The target is a micrococcal nuclease (thermonuclease)-like protein from Campylobacterales, and the sequence shown may be just one domain of it.

Target sequence: MNTKFLLSSLMLFSALWLHAEEISGKVIKVADGDTLTILTSSKEQVRIRLASIDAPEKSQDFGNVSKKSLNSMCYGTNANVVVQDTDRYGRKVGVVYCNGIEVNLEQVERGLAWVYIKYAKEQKYFDAESRAKNKKIGIWSMNNLTPAWEFRKSHQE

The site includes a target loop bearing Asp61 and Phe62, the helix that follows it, a second helix carrying Glu106 and Arg110, and the stretch from Asn134 to Asn143. The binder is a 94-residue miniprotein that faces this surface with its third and fourth helices.

Starting binder: MDEKMKKLVEIMKELLEKTGGDEEVKELLEAFEEIEKNGVNSASEEEYAELQRKLIGVANRYFEQEENKNEEIDKLLLQALLVFLRILRNVRDQ

All structures and binding effects described here come from computation rather than experiment. Every replacement is in the binder, and each candidate is built on, and compared with, the best design so far.

## Candidate 1

The replacements are p.Glu46Asp, p.Arg53Tyr, p.Leu82Trp and p.Leu88Trp. Glu46 forms a salt bridge with target Lys136, Arg53 touches target Ser141 and Met142, and the leucines meet target Arg110 and Ile137, respectively. Predicted affinity is much lower, and no reliable complex emerges. Three large aromatic side chains may crowd the interface, but their effects cannot be separated.

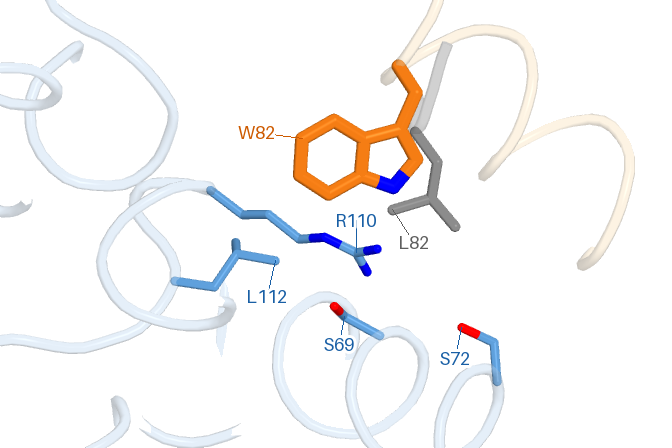
The p.Leu82Trp replacement near target Ser69, Arg110 and Leu112, with the old side chain gray, the new one orange and target residues blue. Throughout, dashed lines are the polar contacts of just the one model drawn; the discussion ignores those that don't recur across predictions.

## Candidate 2

In helix 4, p.Leu85Ile changes a residue lying against target Arg110 and Ile137. The modelled interface improves greatly, and this becomes the best design so far. Ile85 keeps both partners and adds target Leu112, while binder Ala49 gains target Ser141. Isoleucine is as hydrophobic as leucine but branches nearer the backbone, a shape that probably fits this patch more closely.

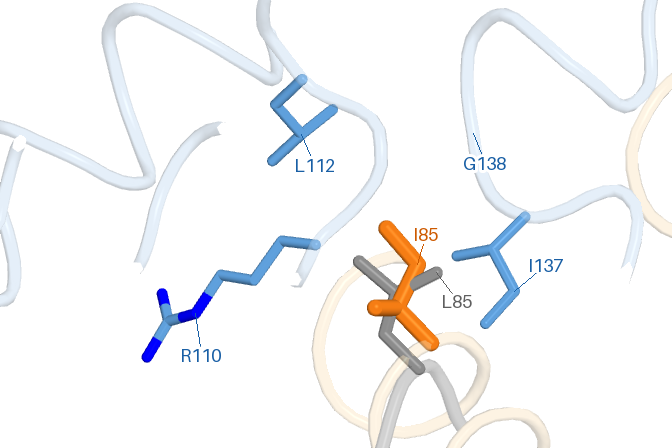
The p.Leu85Ile replacement with target Arg110, Leu112 and Ile137.

## Candidate 3

Here p.Ala49Glu joins p.Arg89Ala. Ala49 rests on target Lys136 and Ser141, while Arg89 pairs with target Glu106, contacts Ile137 and hydrogen-bonds through its backbone to Lys135. The candidate comes out far behind in the prediction, with its placement uncertain. Alanine cannot keep the salt bridge, and glutamate may be too large for position 49; either could be responsible.

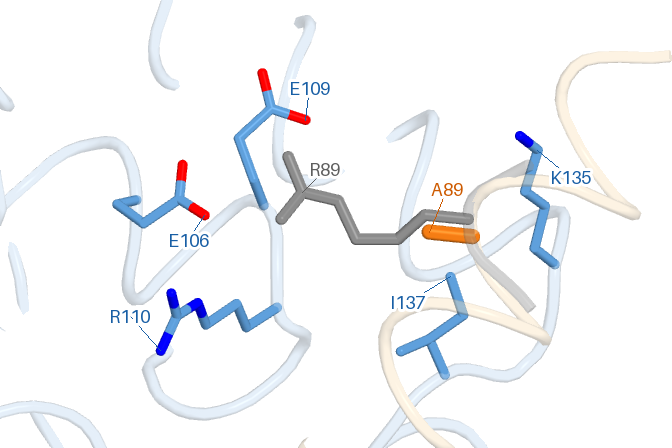
The p.Arg89Ala replacement, overlaid on the earlier pose, near target Glu106, Lys135 and Ile137.

## Candidate 4

This candidate combines p.Ala49Ser, p.Leu78Met, p.Asn90Asp and p.Arg92Ser. On the target, Ala49 touches Lys136 and Ser141, Leu78 touches Val65 and Lys68, Asn90 grazes Lys135, and Arg92 has no lasting partner. The set is predicted to diminish binding. Ser49 only brushes its neighbors, Met78 trades target Val65 for Ser69, Asp90 is unengaged, and Ser92 reaches target Lys135. Binder Glu46 also loses its salt bridge, so looser contact around target Lys136 may contribute.

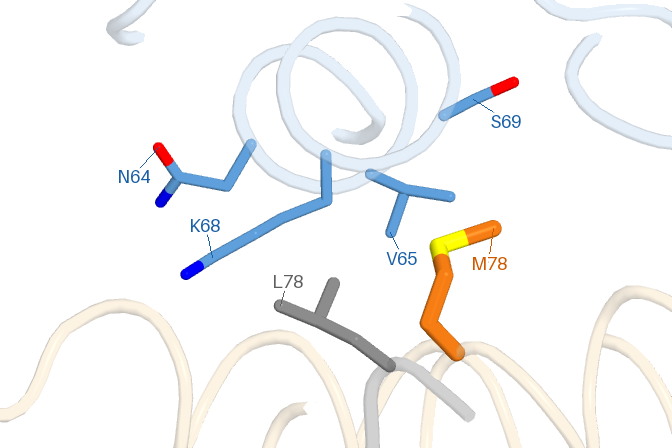
The p.Leu78Met replacement with target Val65, Lys68 and Ser69.

## Candidate 5

The single replacement p.Arg53His alters a helix 3 residue that lies along target Ser141 and Met142 and hydrogen-bonds to the Ser141 backbone. The design is predicted to bind much worse. His53 retains only Met142, and binder Glu46, Ala49 and Gln52 each lose a contact. Histidine probably lacks the reach to hold this loop, which may unsettle neighboring interactions.

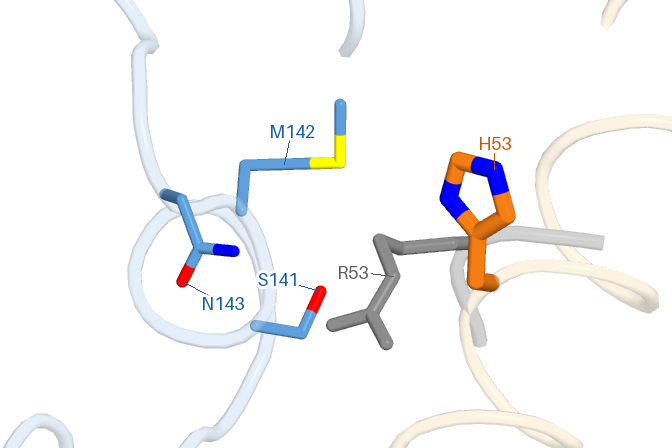
The p.Arg53His replacement beside target Ser141, Met142 and Asn143.

## Candidate 6

Further along helix 3, p.Asn60Tyr removes an amide that hydrogen-bonds to target Asp61. The modelled interface deteriorates sharply, leaving no dependable pose. A bulky ring probably cannot be accommodated where the compact asparagine meets the target loop.

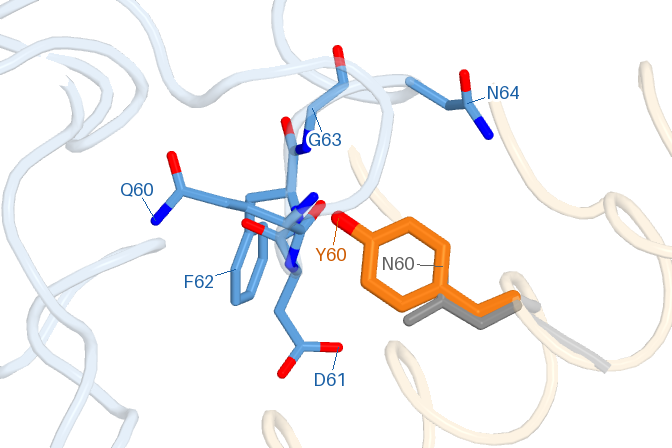
The p.Asn60Tyr replacement, superimposed on the earlier pose, near target Asp61, Phe62 and Asn64.

## Candidate 7

The replacements are p.Glu45Asp, p.Phe63Thr, p.Ile85Val and p.Arg89Leu. Glu45 touches target Lys136, Phe63 touches target Asn64, Ile85 fills the patch at target Leu112 and Ile137, and Arg89 pairs with target Glu106. In the prediction this combination falls far behind and cannot be placed with confidence. Every side chain gets smaller and a positive charge disappears, so lost packing and a lost salt bridge are both plausible causes.

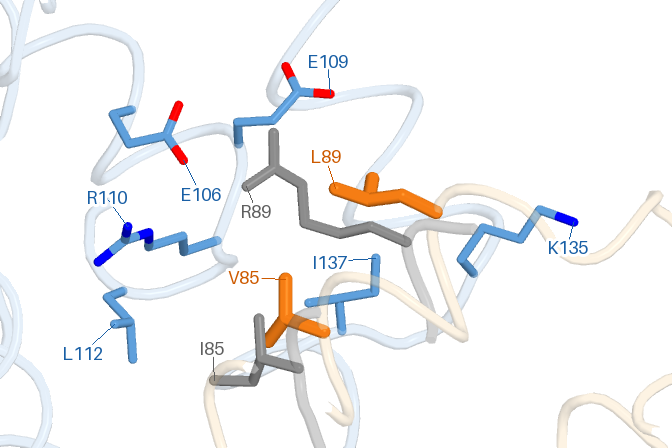
The p.Arg89Leu and p.Ile85Val replacements near target Glu106, Arg110, Leu112 and Ile137.

## Candidate 8

With p.Leu78Gln, a polar side chain takes the place of a helix 4 leucine touching target Val65 and Lys68. Predicted affinity is lower. Gln78 keeps only Lys68. An amide is likely a poorer companion than leucine for valine and the hydrocarbon stem of lysine.

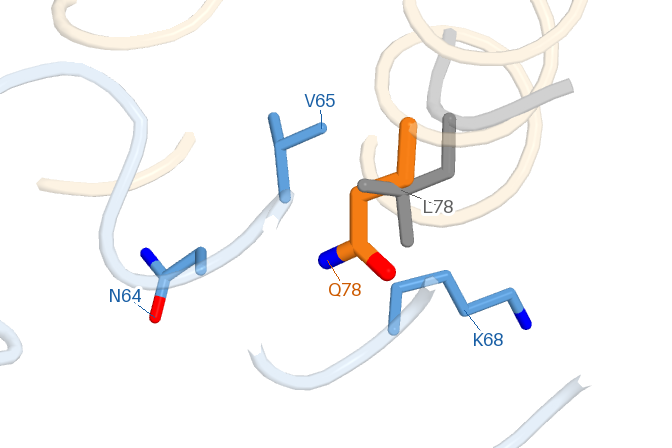
The p.Leu78Gln replacement with target Asn64, Val65 and Lys68.

## Candidate 9

This candidate carries p.Glu45Arg, p.Leu78Arg, p.Leu82Met and p.Leu88Arg. In that order, the old residues meet target Lys136, Val65 and Lys68, Ser69, and Ile137. Together the changes are predicted to diminish binding severely, and no credible arrangement is found. The arginines may be repelled by the target's lysines or poorly suited to its hydrophobic Ile137.

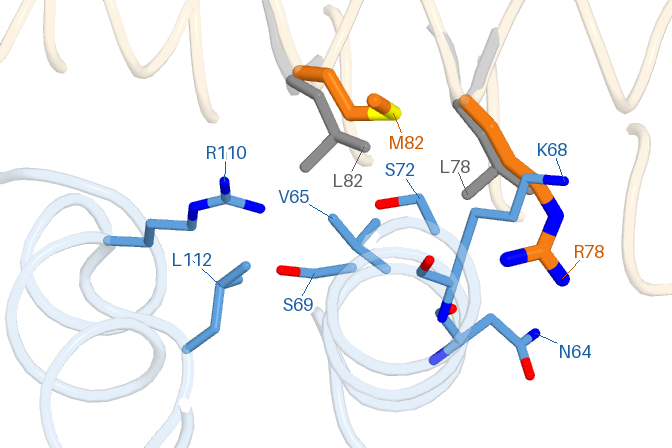
The p.Leu78Arg and p.Leu82Met replacements, overlaid on the earlier pose, near target Val65, Lys68 and Ser69.

## Candidate 10

Next come p.Asn38Glu and p.Glu45Thr. Asn38, in helix 2, makes no consistent target contact, while Glu45, in helix 3, leans on target Lys136. The pair is predicted to boost binding and is carried forward. Glu38 stays clear of the target, but Thr45 touches both Lys135 and Lys136. Compact threonine may nestle better against the lysine stems, though neither replacement is tested alone.

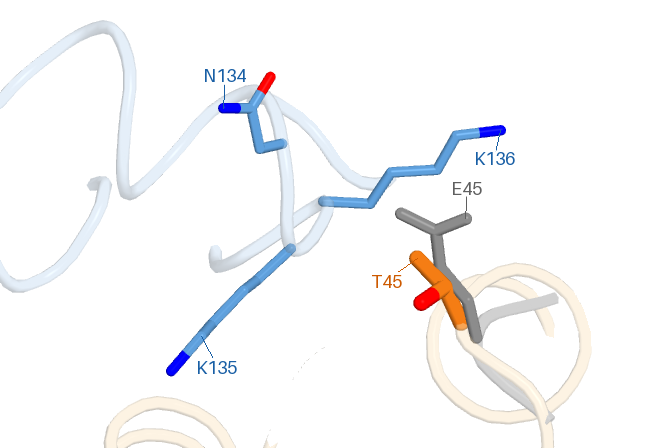
The p.Glu45Thr replacement beside target Asn134, Lys135 and Lys136.

## Candidate 11

The replacements are p.Leu78Phe, p.Leu81Lys, p.Ile85Thr and p.Asp93Asn. Both leucines touch target Val65, with Leu78 also meeting Asn64 and Lys68. Ile85 contacts target Arg110, Leu112 and Ile137, and Asp93 lies against target Lys135. The result is predicted to bind far worse, without a trustworthy pose. Introducing charge at 81 and a hydroxyl at 85 plausibly disrupts the hydrophobic face of helix 4.

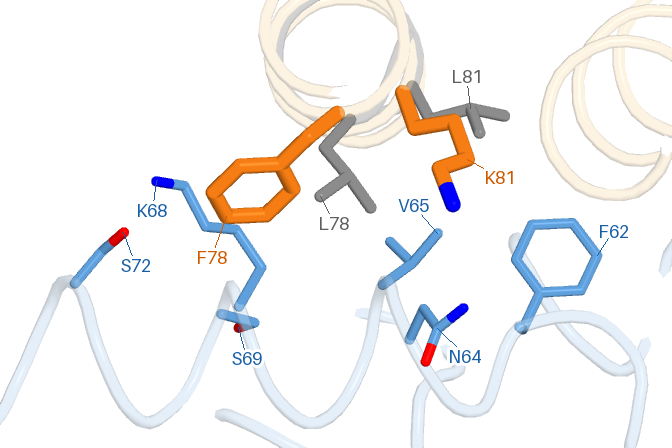
The p.Leu78Phe and p.Leu81Lys replacements, placed on the earlier pose, near target Phe62, Val65 and Lys68.

## Candidate 12

Here the changes are p.Gln52Ser, p.Ile56Met, p.Leu88Met and p.Asn90Glu. Gln52 hydrogen-bonds to the target backbone at Lys136 and Gly138, Ile56 touches target Phe62 and Met142, Leu88 meets target Ile137, and Asn90 skims target Lys135. Predicted affinity is essentially unchanged, and the candidate is not kept. Ser52 bonds to target Ser141, Met56 touches target Asp61 and Phe62, Met88 retains Ile137, and Glu90 has no regular partner. New packing of binder Leu81 and Ile85 against Phe62 may offset the lost backbone bonds.

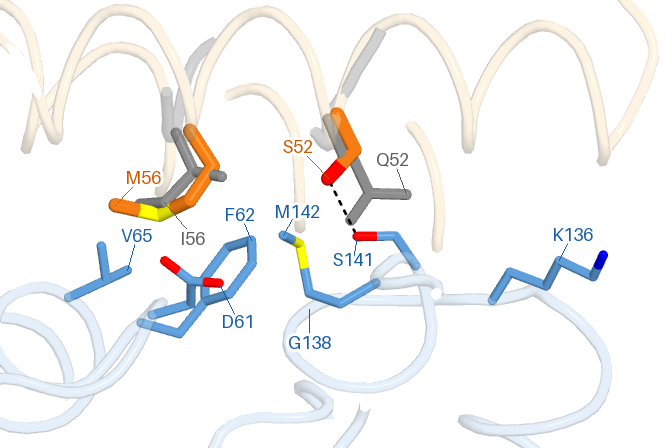
The p.Gln52Ser and p.Ile56Met replacements with target Asp61, Phe62 and Ser141.

## Candidate 13

This candidate pairs p.Gln52Thr with p.Val91Leu. Gln52 bonds to the target backbone at Lys136 and Gly138 and touches Ser141; Val91, in the binder's terminal loop, bonds through its backbone to target Lys135. The modelled interface deteriorates badly, and the binder's position is unresolved. Threonine is probably too short for glutamine's bonds, but serine was tolerated in candidate 12, so length alone is not the explanation.

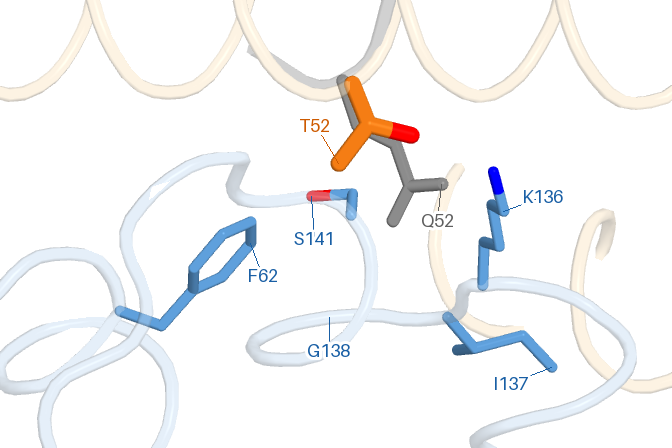
The p.Gln52Thr replacement, overlaid on the earlier pose, near target Lys136, Gly138 and Ser141.

## Candidate 14

The replacement p.Arg53Lys keeps the charge of a residue that contacts target Ser141, Met142 and Asn143 and bonds to the Ser141 backbone. It comes out behind in the prediction. Lys53 still touches Ser141 and Met142, but its hydrogen bond goes to Asn143. Histidine also lost the Ser141 backbone bond, which suggests that arginine's geometry matters beyond its charge.

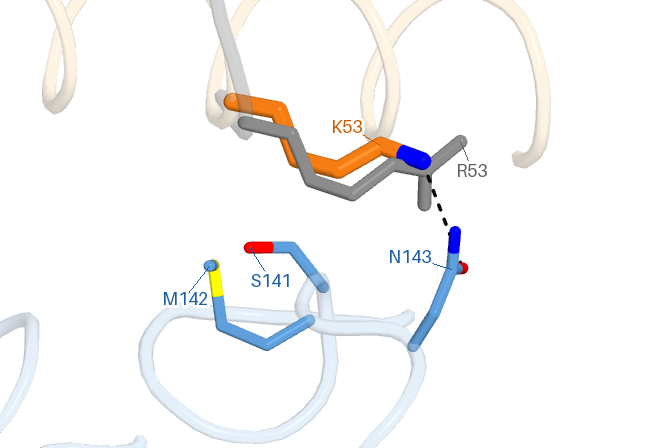
The p.Arg53Lys replacement with target Ser141, Met142 and Asn143.

## Candidate 15

In helix 3, p.Thr45Pro changes the residue resting on target Lys135 and Lys136. This design is predicted to bind worse. Pro45 makes only glancing contact with Lys136, perhaps because its rigid ring cannot follow the two lysines as threonine does.

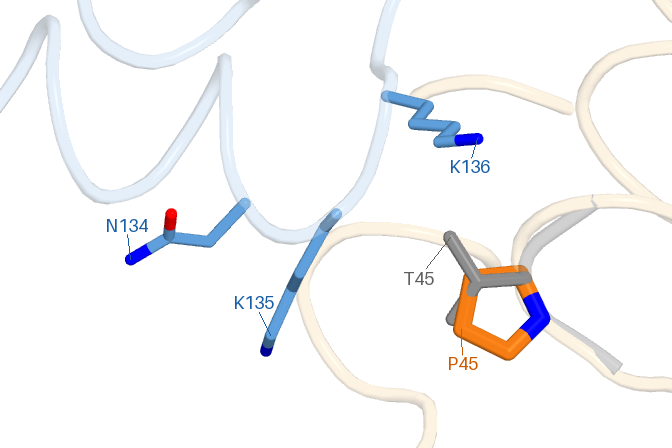
The p.Thr45Pro replacement near target Asn134, Lys135 and Lys136.

## Candidate 16

The replacements are p.Gln52Glu, p.Arg53Lys, p.Ile56Phe and p.Leu88Tyr. Gln52 and Arg53 bond to the backbone of the target loop spanning Lys136 to Ser141, Ile56 meets target Phe62 and Met142, and Leu88 meets target Ile137. Predicted affinity is far lower, and no convincing complex forms. Lys53 was already unfavorable alone; losing glutamine's hydrogen-bond donor and adding two rings may compound the problem.

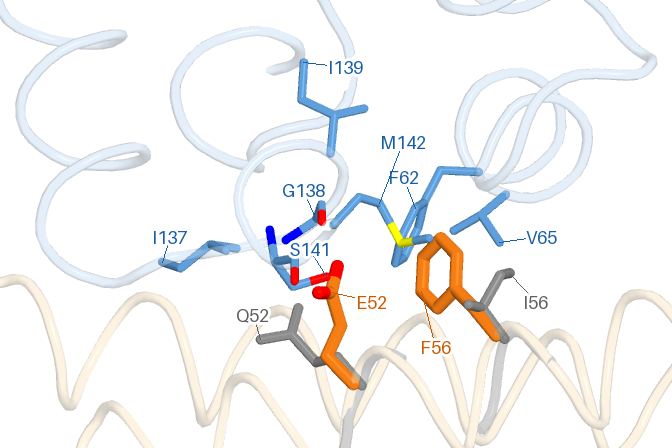
The p.Gln52Glu and p.Ile56Phe replacements, superimposed on the earlier pose, near target Phe62, Gly138 and Met142.

## Candidate 17

This candidate combines p.Leu51Ile, p.Gln52Thr, p.Ile56Glu and p.Val91Leu. Leu51 has no persistent target contact, Gln52 bonds to target Lys136 and Gly138, Ile56 touches target Phe62 and Met142, and the Val91 backbone bonds to target Lys135. The modelled interface improves, and all four are kept.

Ile51 stays off the target and Leu91 preserves the backbone bond. Thr52 rests on target Phe62 and Ser141, while Glu56 lies against Phe62 and hydrogen-bonds to its backbone, despite the nearby negative charge of target Asp61. Binder Asn60 switches its bond from target Asp61 to Asn64. Thr52 and Leu91 fared poorly in candidate 13, so the difference lies in Ile51, Glu56 or both. Glu56, with its new bond, is the likelier contributor.

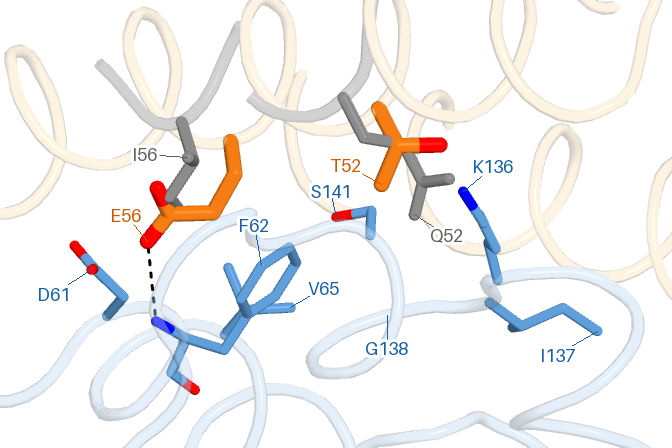
The p.Gln52Thr and p.Ile56Glu replacements with target Asp61, Phe62 and Ser141.

## What the target favors

Candidate 17 is the best design overall. It also inherits p.Leu85Ile, p.Asn38Glu and p.Glu45Thr, has a confidently modelled interface, and is predicted to bind far better than the starting binder.

Final binder: MDEKMKKLVEIMKELLEKTGGDEEVKELLEAFEEIEKEGVNSASTEEYAEITRKLEGVANRYFEQEENKNEEIDKLLLQALLVFIRILRNLRDQ

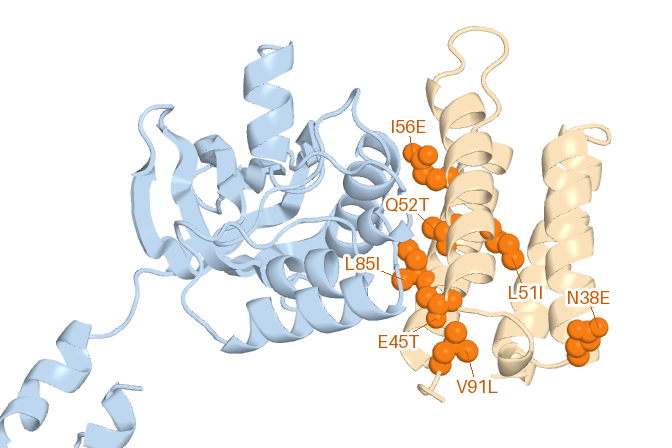
The whole final complex, with the target pale blue, the binder pale orange and side chains that differ from the start as orange spheres.

On binder helix 4, the predictions favor a hydrophobic face: isoleucine at 85 against target Arg110 and Ile137, with leucines at 78, 81, 82 and 88 covering target Lys68, Val65, Arg110 and Ile137. Beside them, binder Arg86 and Arg89 form salt bridges with target Glu106.

On helix 3, they favor arginine at 53 for the target Ser141 backbone and compact asparagine at 60. Binder Thr45, Glu46 and Ala49 surround target Lys136 with small side chains and a complementary charge. Binder Thr52 and Glu56 meet target Phe62, and are best treated as a pair, since threonine is favored only in the combination containing Glu56.

Single replacements argue against histidine or lysine at binder position 53, tyrosine at 60, glutamine at 78 and proline at 45. Less certainly, because they come only in combinations, the predictions discourage large rings or positive charges on the hydrophobic face of helix 4, smaller residues at 85, and removal of Arg89.